# A minibinder against an AtaL-like protein

The target is an AtaL-like protein from Flavobacteriaceae: MTNSTIVSNQVKIETTESKLWTLLVDKIRHPEKYISEVLEVEIVSDKDNVVHRKMLIQRGDGKKTIEELITWNEDTGTVMFKMINDPVVNGYVVNQILGTANDLYLDYTMNWFTKDGSPLPKEQMQIAITNACEHTKQIVEEQ

The starting design is a 63-residue minibinder: EESESVEDLFERIKSILAGMSDKDIKQAMEEFVEEVKKNSKDDKDLLAALAALLIILEYLFIY

Here is the predicted structure of the unmutated complex.
Amino acid sequence: MTNSTIVSNQVKIETTESKLWTLLVDKIRHPEKYISEVLEVEIVSDKDNVVHRKMLIQRGDGKKTIEELITWNEDTGTVMFKMINDPVVNGYVVNQILGTANDLYLDYTMNWFTKDGSPLPKEQMQIAITNACEHTKQIVEEQ
Amino acid sequence: EESESVEDLFERIKSILAGMSDKDIKQAMEEFVEEVKKNSKDDKDLLAALAALLIILEYLFIY
Repeated sequence: MTNSTIVSNQVKIETTESKLWTLLVDKIRHPEKYISEVLEVEIVSDKDNVVHRKMLIQRGDGKKTIEELITWNEDTGTVMFKMINDPVVNGYVVNQILGTANDLYLDYTMNWFTKDGSPLPKEQMQIAITNACEHTKQIVEEQ
Repeated sequence: EESESVEDLFERIKSILAGMSDKDIKQAMEEFVEEVKKNSKDDKDLLAALAALLIILEYLFIY
């Protein structure tokens, strides 16, 4: 096992669990609704509670293809995004619903490592996961 | 043999940051770039650090 970097962020959600779960699942197949930089989405396969997704993303003047295997479990309130076919990094991101109806939270956890064992910048990873988590909170609470 | 230079990575990072609307995140990332330039022992370390940062920047807002 190479040295992984784990960062997480948890936010309180001021809406229903049903709305939150619906948004998290919709984002699997339709990330373009929520992320303006998404140019194209290809669902390579969608079966047995696993989605194989390729996304073409605008990033600055360039473009990037991001490829993931995504699985989810409604009973646990969990969505996992496993990065695949990236030449530099490996790892996953988990979206986790926690708490109760009166005290509902969303946790985003990112666990990544480089394939060559070199370290990733943890503070910048934290900024990324915090921003993603807060963005989801903003969207779901505006619905 | 050289796939990307330090300069190429700086230009890609700069391009991504220029498109950011959140000024606090943009500034935090720019400060990190300066810290990496200051603290890297050689161009190989700098290249590795910038490549890793670019990976993080490319995944911003997609989860």

The binder has three helices and a short tail. Helix 1 meets the target's R59 and D61, while helix 2 lies against the target helix bearing Q124 and I127. Helix 3 and the tail reach between that helix and the target's strands. All structures and binding changes here come from computer prediction, with nothing measured in the lab.

## Helix 3 and the tail

The first variant is I55F/Y59E. Binder I55 rests on target V88 and V89, while binder Y59 contacts target I66, M83 and W112 and hydrogen-bonds to D86. The pair is expected to weaken binding greatly, and no reliable pose emerges. Phenylalanine may crowd the valines, and glutamate may repel D86.

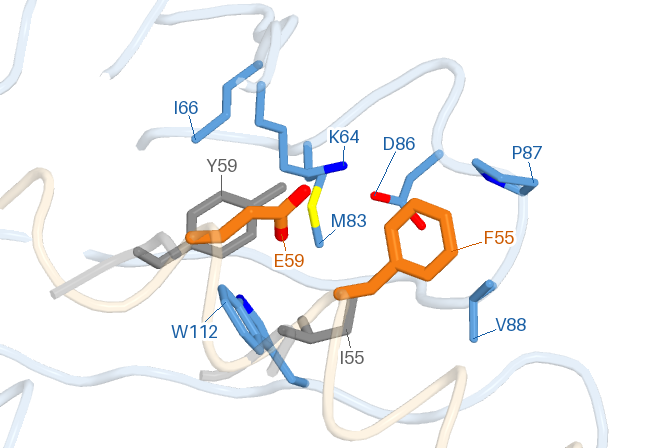
Y59E and I55F near target M83, D86, V88 and W112, with old side chains gray, new ones orange and target residues blue. These views use one predicted model apiece and draw its polar contacts as dashes; the discussion ignores those that don't recur across predictions.

Next is I25P/Y63N. Binder I25 touches target I127 and N131, and binder Y63 sits against target E68, F81, V93 and Y108. For predicted binding, the pair is detrimental, leaving the pose uncertain. Proline could disturb helix 2, and asparagine offers little to a greasy pocket.

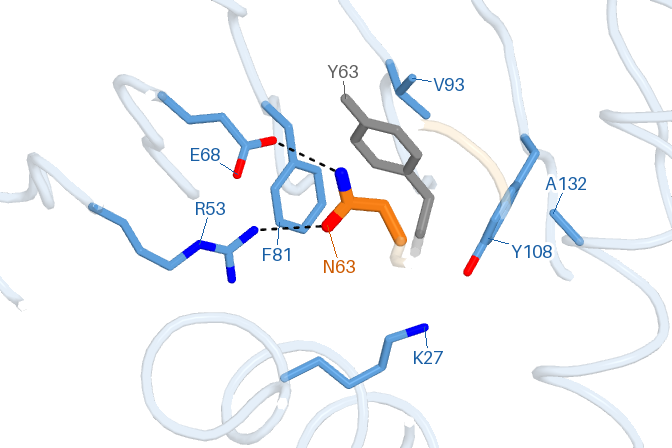
Y63N beside target E68, F81, V93 and Y108.

I55A/F61V shrinks the binder's I55, on the target's valines, and its F61, on target N131. From what the model says, this likely enhances binding greatly, and it becomes the current lead. Binder A55 keeps target V89, binder V61 finds target I35, E37 and R59, and binder A51 now meets target V88. Less bulk at either site may let the binder settle better.

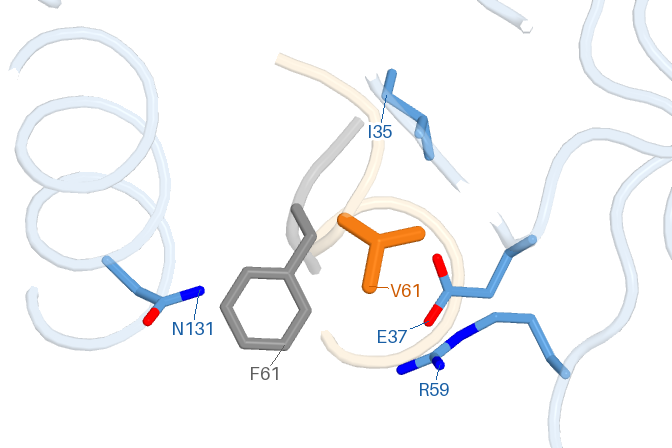
F61V among target I35, E37, R59 and N131.

Y59H/V61G replaces the binder tyrosine bonded to target D86 and the valine beside target I35. With these edits, the binder is expected to bind about as tightly, so the lead stands. Histidine keeps target I66, M83 and W112 but loses D86, while glycine makes little contact. Backbone hydrogen bonds gained with target R59 may offset the losses.

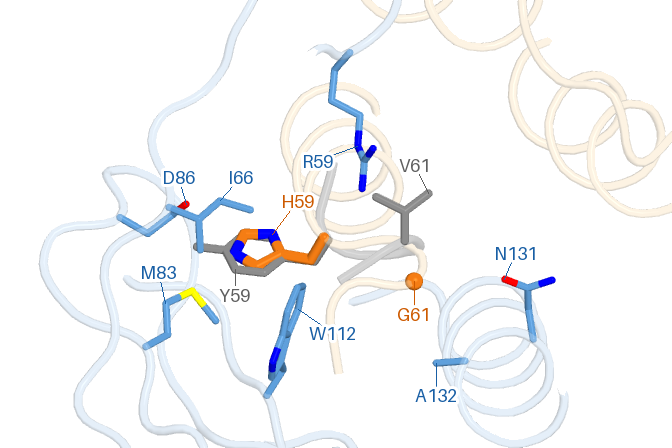
Y59H and V61G near target R59, M83, D86 and W112.

## Along the target's strands

In I16W/L57Y/I62N, the binder's I16 and the backbone of its L57 start out against target R59, and its I62 against target M55, I57 and I66. The trio is expected to weaken binding sharply, and the model cannot place the binder reliably. Two large rings may not fit, and asparagine is a poor chemical match for that nonpolar patch.

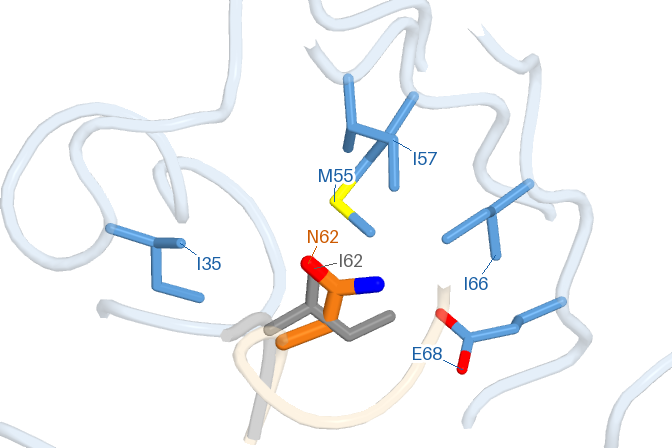
I62N beside target M55, I57 and I66.

A55L/E58K/Y63M changes the binder's alanine on target V89, its glutamate paired with target K64, and its tyrosine on target F81. For predicted binding, this is strongly detrimental, again without a dependable pose. Plausible causes include renewed crowding at binder position 55, two lysines facing each other, and the missing aromatic ring.

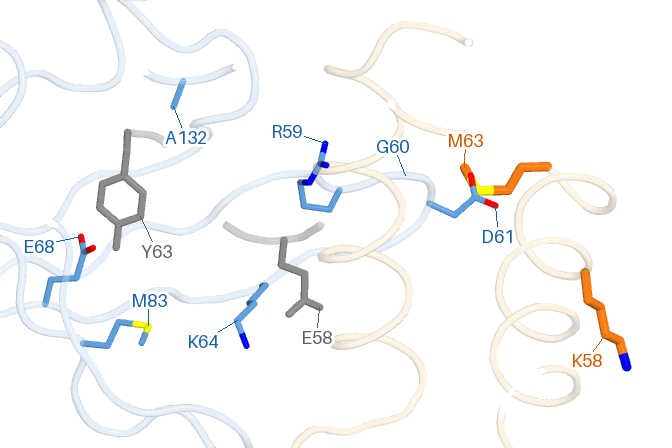
Y63M and E58K near target K64, E68 and M83, with the variant laid onto the earlier design's pose.

A28S/I62L/Y63W alters the same tyrosine, along with binder A28, which grazes target Q124, and binder I62, on the target's strands. The model suggests this likely enhances binding, and it becomes the current lead. Serine hydrogen-bonds to target Q124, and leucine contacts target I35, M55 and I57. Tryptophan keeps the backbone bonds to target K27 and Y108 and reaches M110, W112 and I129. A fuller pocket may help, though the three edits cannot be separated.

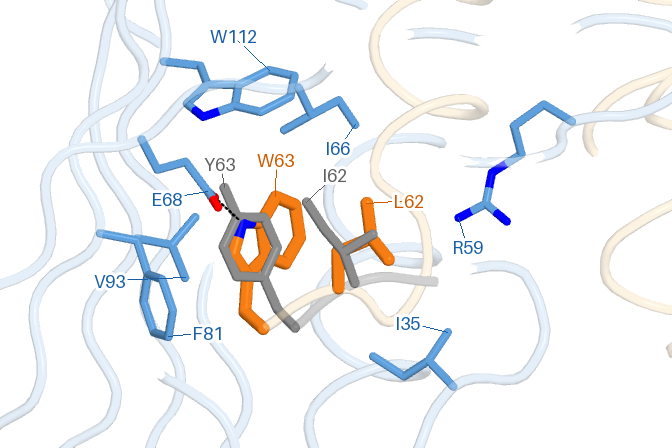
Y63W and I62L among target I35, I66, F81, V93 and W112.

## Around the target's W112

I56V/Y59R/W63Y edits binder I56, on target P121, Q124 and M125, binder Y59, bonded to target D86, and the new tryptophan. The binder is now expected to bind far less tightly. Valine loses target Q124, and tyrosine gives up the tryptophan's extra reach. Arginine forms a salt bridge with target D86, but may sit poorly among the nonpolar residues there.

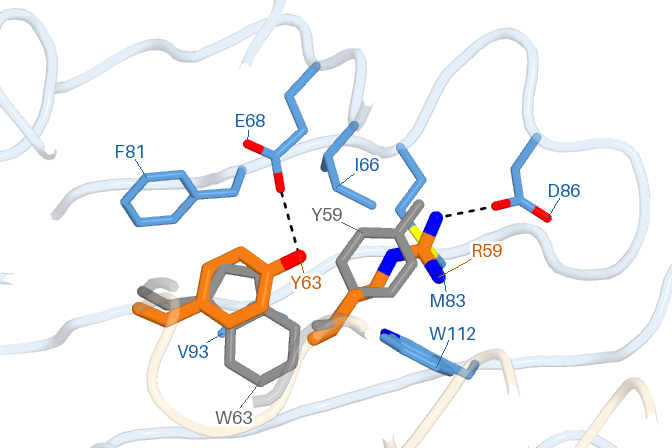
W63Y and Y59R near target F81, M83, D86 and W112.

I25Y/A48V/L53V/L62D comes next. Binder I25 touches target I127 and N131, binder A48 skims target D116, binder L53 rests on target Q124, and binder L62 lies on the nonpolar strand patch. The set is expected to weaken binding substantially. Binder Y25 and V48 find contacts, but V53 has no steady partner. Aspartate pairs with target R53 yet lies near target E68, so repulsion and lost packing may outweigh the salt bridge.

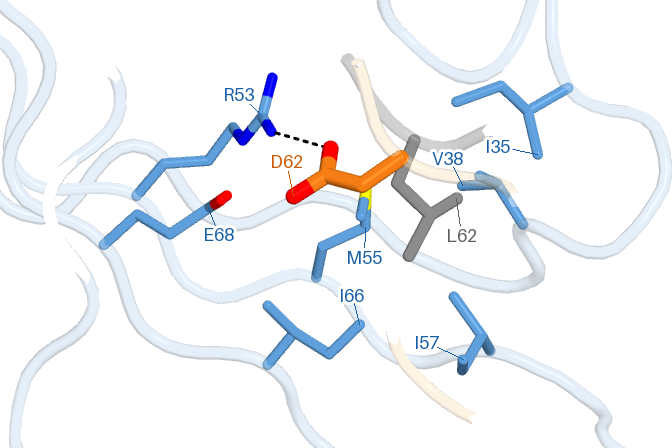
L62D among target R53, M55, I57 and E68.

A52L/L53G/Y59I/L62F changes binder A52, which brushes target P121, plus the binder residues on target Q124, D86 and M55. For binding, the prediction is strongly detrimental. Leucine adds little contact, glycine loses Q124, isoleucine cannot hydrogen-bond to D86, and phenylalanine only grazes target I35. Hydrophobicity alone seems insufficient without the matching shape.

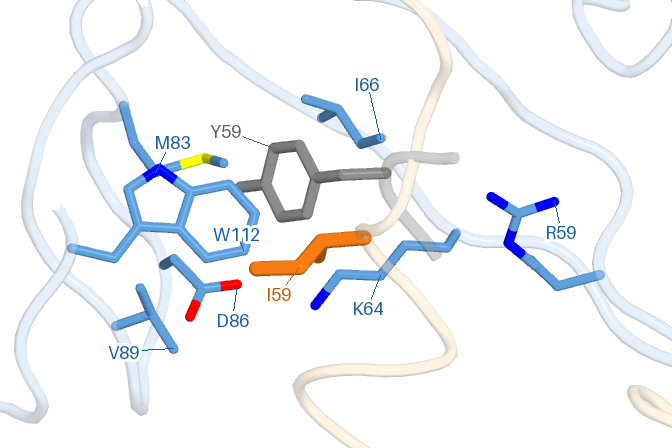
Y59I beside target I66, M83, D86 and W112.

F32Y/Y59R/W63Y edits binder F32, on target P121 and Q124, and the two binder rings touching target W112. By the model's account, this likely diminishes binding greatly. Binder Y32 keeps both partners, arginine again pairs with target D86, and binder Y63 again lacks the tryptophan's reach. Suspicion falls on the recurring Y59R/W63Y pair.

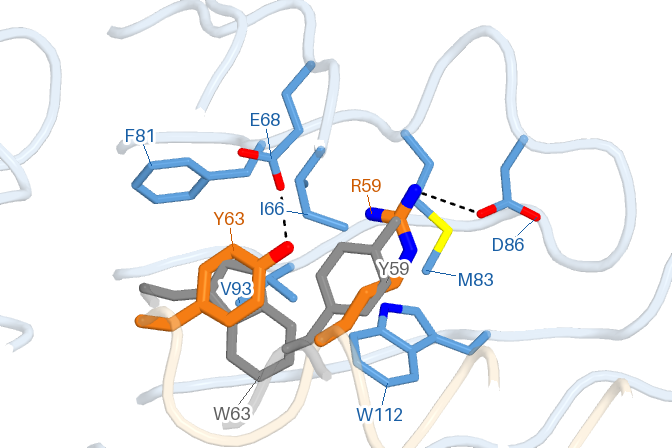
W63Y and Y59R beside target E68, F81, D86 and W112.

## The helix bearing Q124

F32Y/L53D/I56Y replaces three binder residues that all press on target Q124. With these edits, the binder is expected to bind much less tightly. Both tyrosines maintain contact, and binder Y56 even hydrogen-bonds to the backbone of target Q124, but aspartate only skims target P121. Placing a charge where leucine packed may be costly.

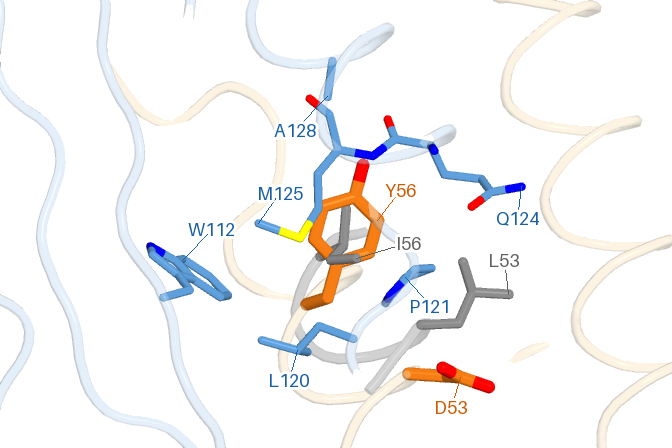
I56Y and L53D near target W112, P121, Q124 and M125.

I25M/I56V/E58Y/W63Y alters the binder residues on target I127, M125, K64 and F81, respectively. The combination is expected to leave binding roughly as is, and is not carried forward. Methionine contacts target Q124, I127 and A128, while binder Y58 trades a salt bridge for packing on target I57, R59 and K64. I56V and W63Y are tolerated here, which points to Y59R in the earlier losses, unless the other edits compensate.

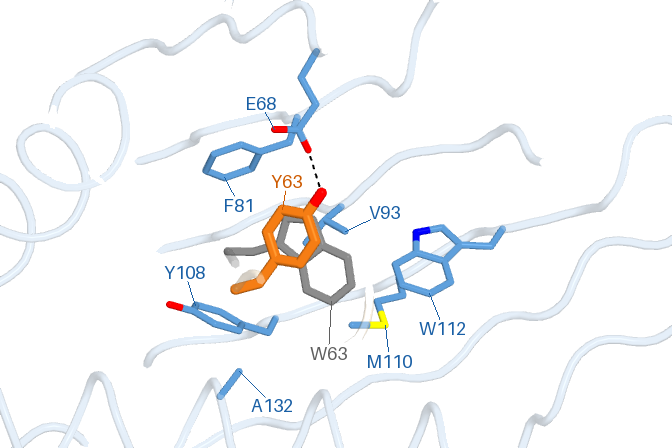
W63Y among target E68, F81, V93 and W112.

M29Q/L57E/Y59M changes binder M29, on target Q124 and I127, binder L57, backbone-bonded to target R59, and binder Y59, bonded to target D86. For predicted binding, this is highly detrimental, and no trustworthy pose results. Methionine cannot replace the tyrosine's hydrogen bond, and the two polar edits may disturb packing.

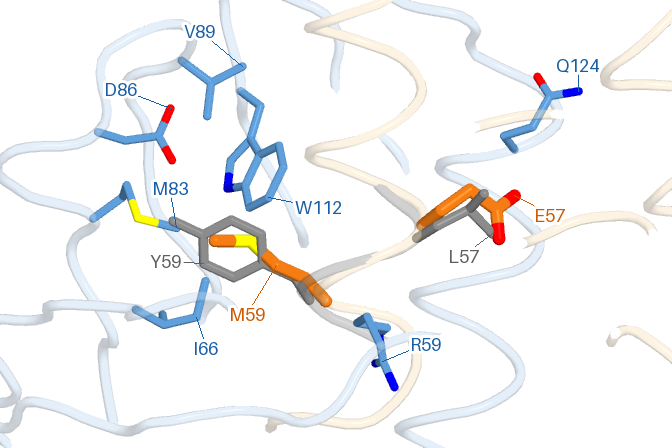
Y59M and L57E near target R59, M83, D86 and Q124.

## The loop bearing D86 and V88

A51Y/I56V enlarges the binder's alanine on target V88 and trims its isoleucine on target P121, Q124 and M125. From what the model says, this likely diminishes binding. Tyrosine still touches V88, but binder A55 no longer does, and valine loses Q124. The ring may hold helix 3 away from the loop.

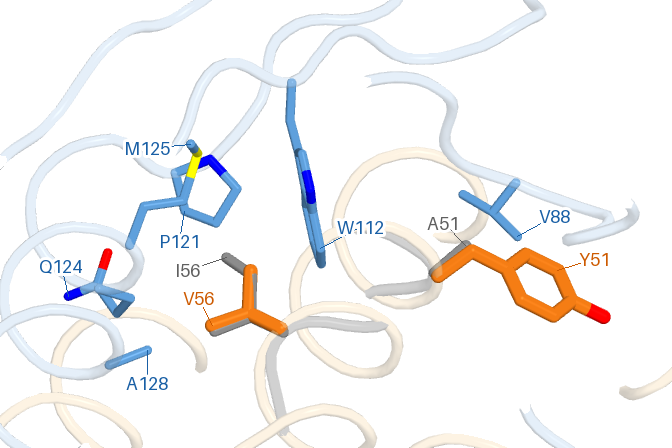
I56V and A51Y near target V88, P121, Q124 and M125.

In E1S/I25M/Y59H/V61G, binder E1 has no steady partner, binder I25 touches target I127 and N131, binder Y59 bonds to target D86, and binder V61 now rests on target H135. With these edits, the binder is expected to bind more tightly, and the variant becomes the current lead. Serine stays free, methionine keeps both partners, glycine makes little contact, and histidine this time bonds to D86. Hydrogen bonds also appear from binder D22 to target N131 and from binder L62's backbone to target R53. These may explain why edits seen in neutral variants now accompany a gain.

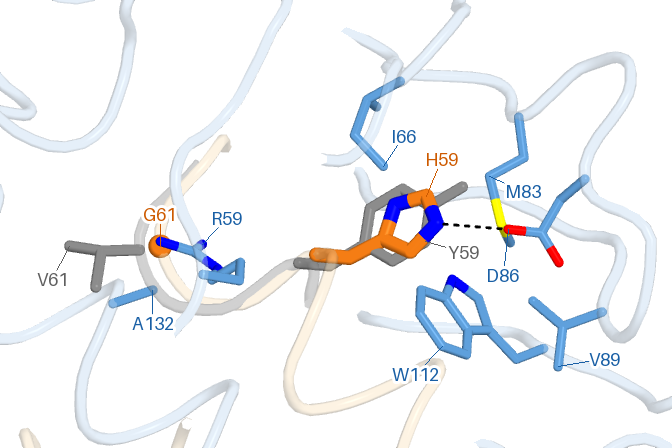
Y59H and V61G beside target R59, I66, D86 and W112.

## What this target wants

That last variant is the best overall: SESESVEDLFERIKSILAGMSDKDMKQSMEEFVEEVKKNSKDDKDLLAALAALLAILEHLGLW

It carries E1S/I25M/A28S/I55A/Y59H/V61G/I62L/Y63W, has a confidently modelled interface, and is predicted to bind far better than the start.

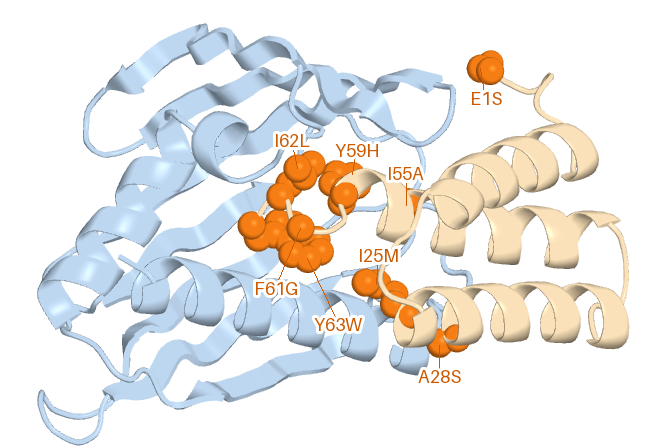
The final complex, with the target pale blue, the binder pale orange and side chains that differ from the start as orange spheres.

Most edits came in groups, so single-position preferences are inferences. The predictions favor an aromatic at binder position 63, with tryptophan reaching furthest into the pocket around target F81, V93 and W112. Binder position 62 suits leucine or isoleucine against target M55 and I57. Binder position 59 suits histidine or tyrosine, rings that can pack on target M83 and W112 while bonding to D86.

The predictions also favor alanine at binder positions 51 and 55, facing target V88 and V89, and a small residue at binder position 61. Around target Q124, they favor keeping binder F32, L53 and I56 for packing, with S28 supplying a hydrogen bond. The binder's backbone bonds to target K27, R59 and Y108 look worth preserving.

The things to avoid, on these predictions, are bulk against the target's valine loop, a nonaromatic residue at binder position 63, and charges at binder positions 53, 59 and 62, even where a salt bridge is on offer.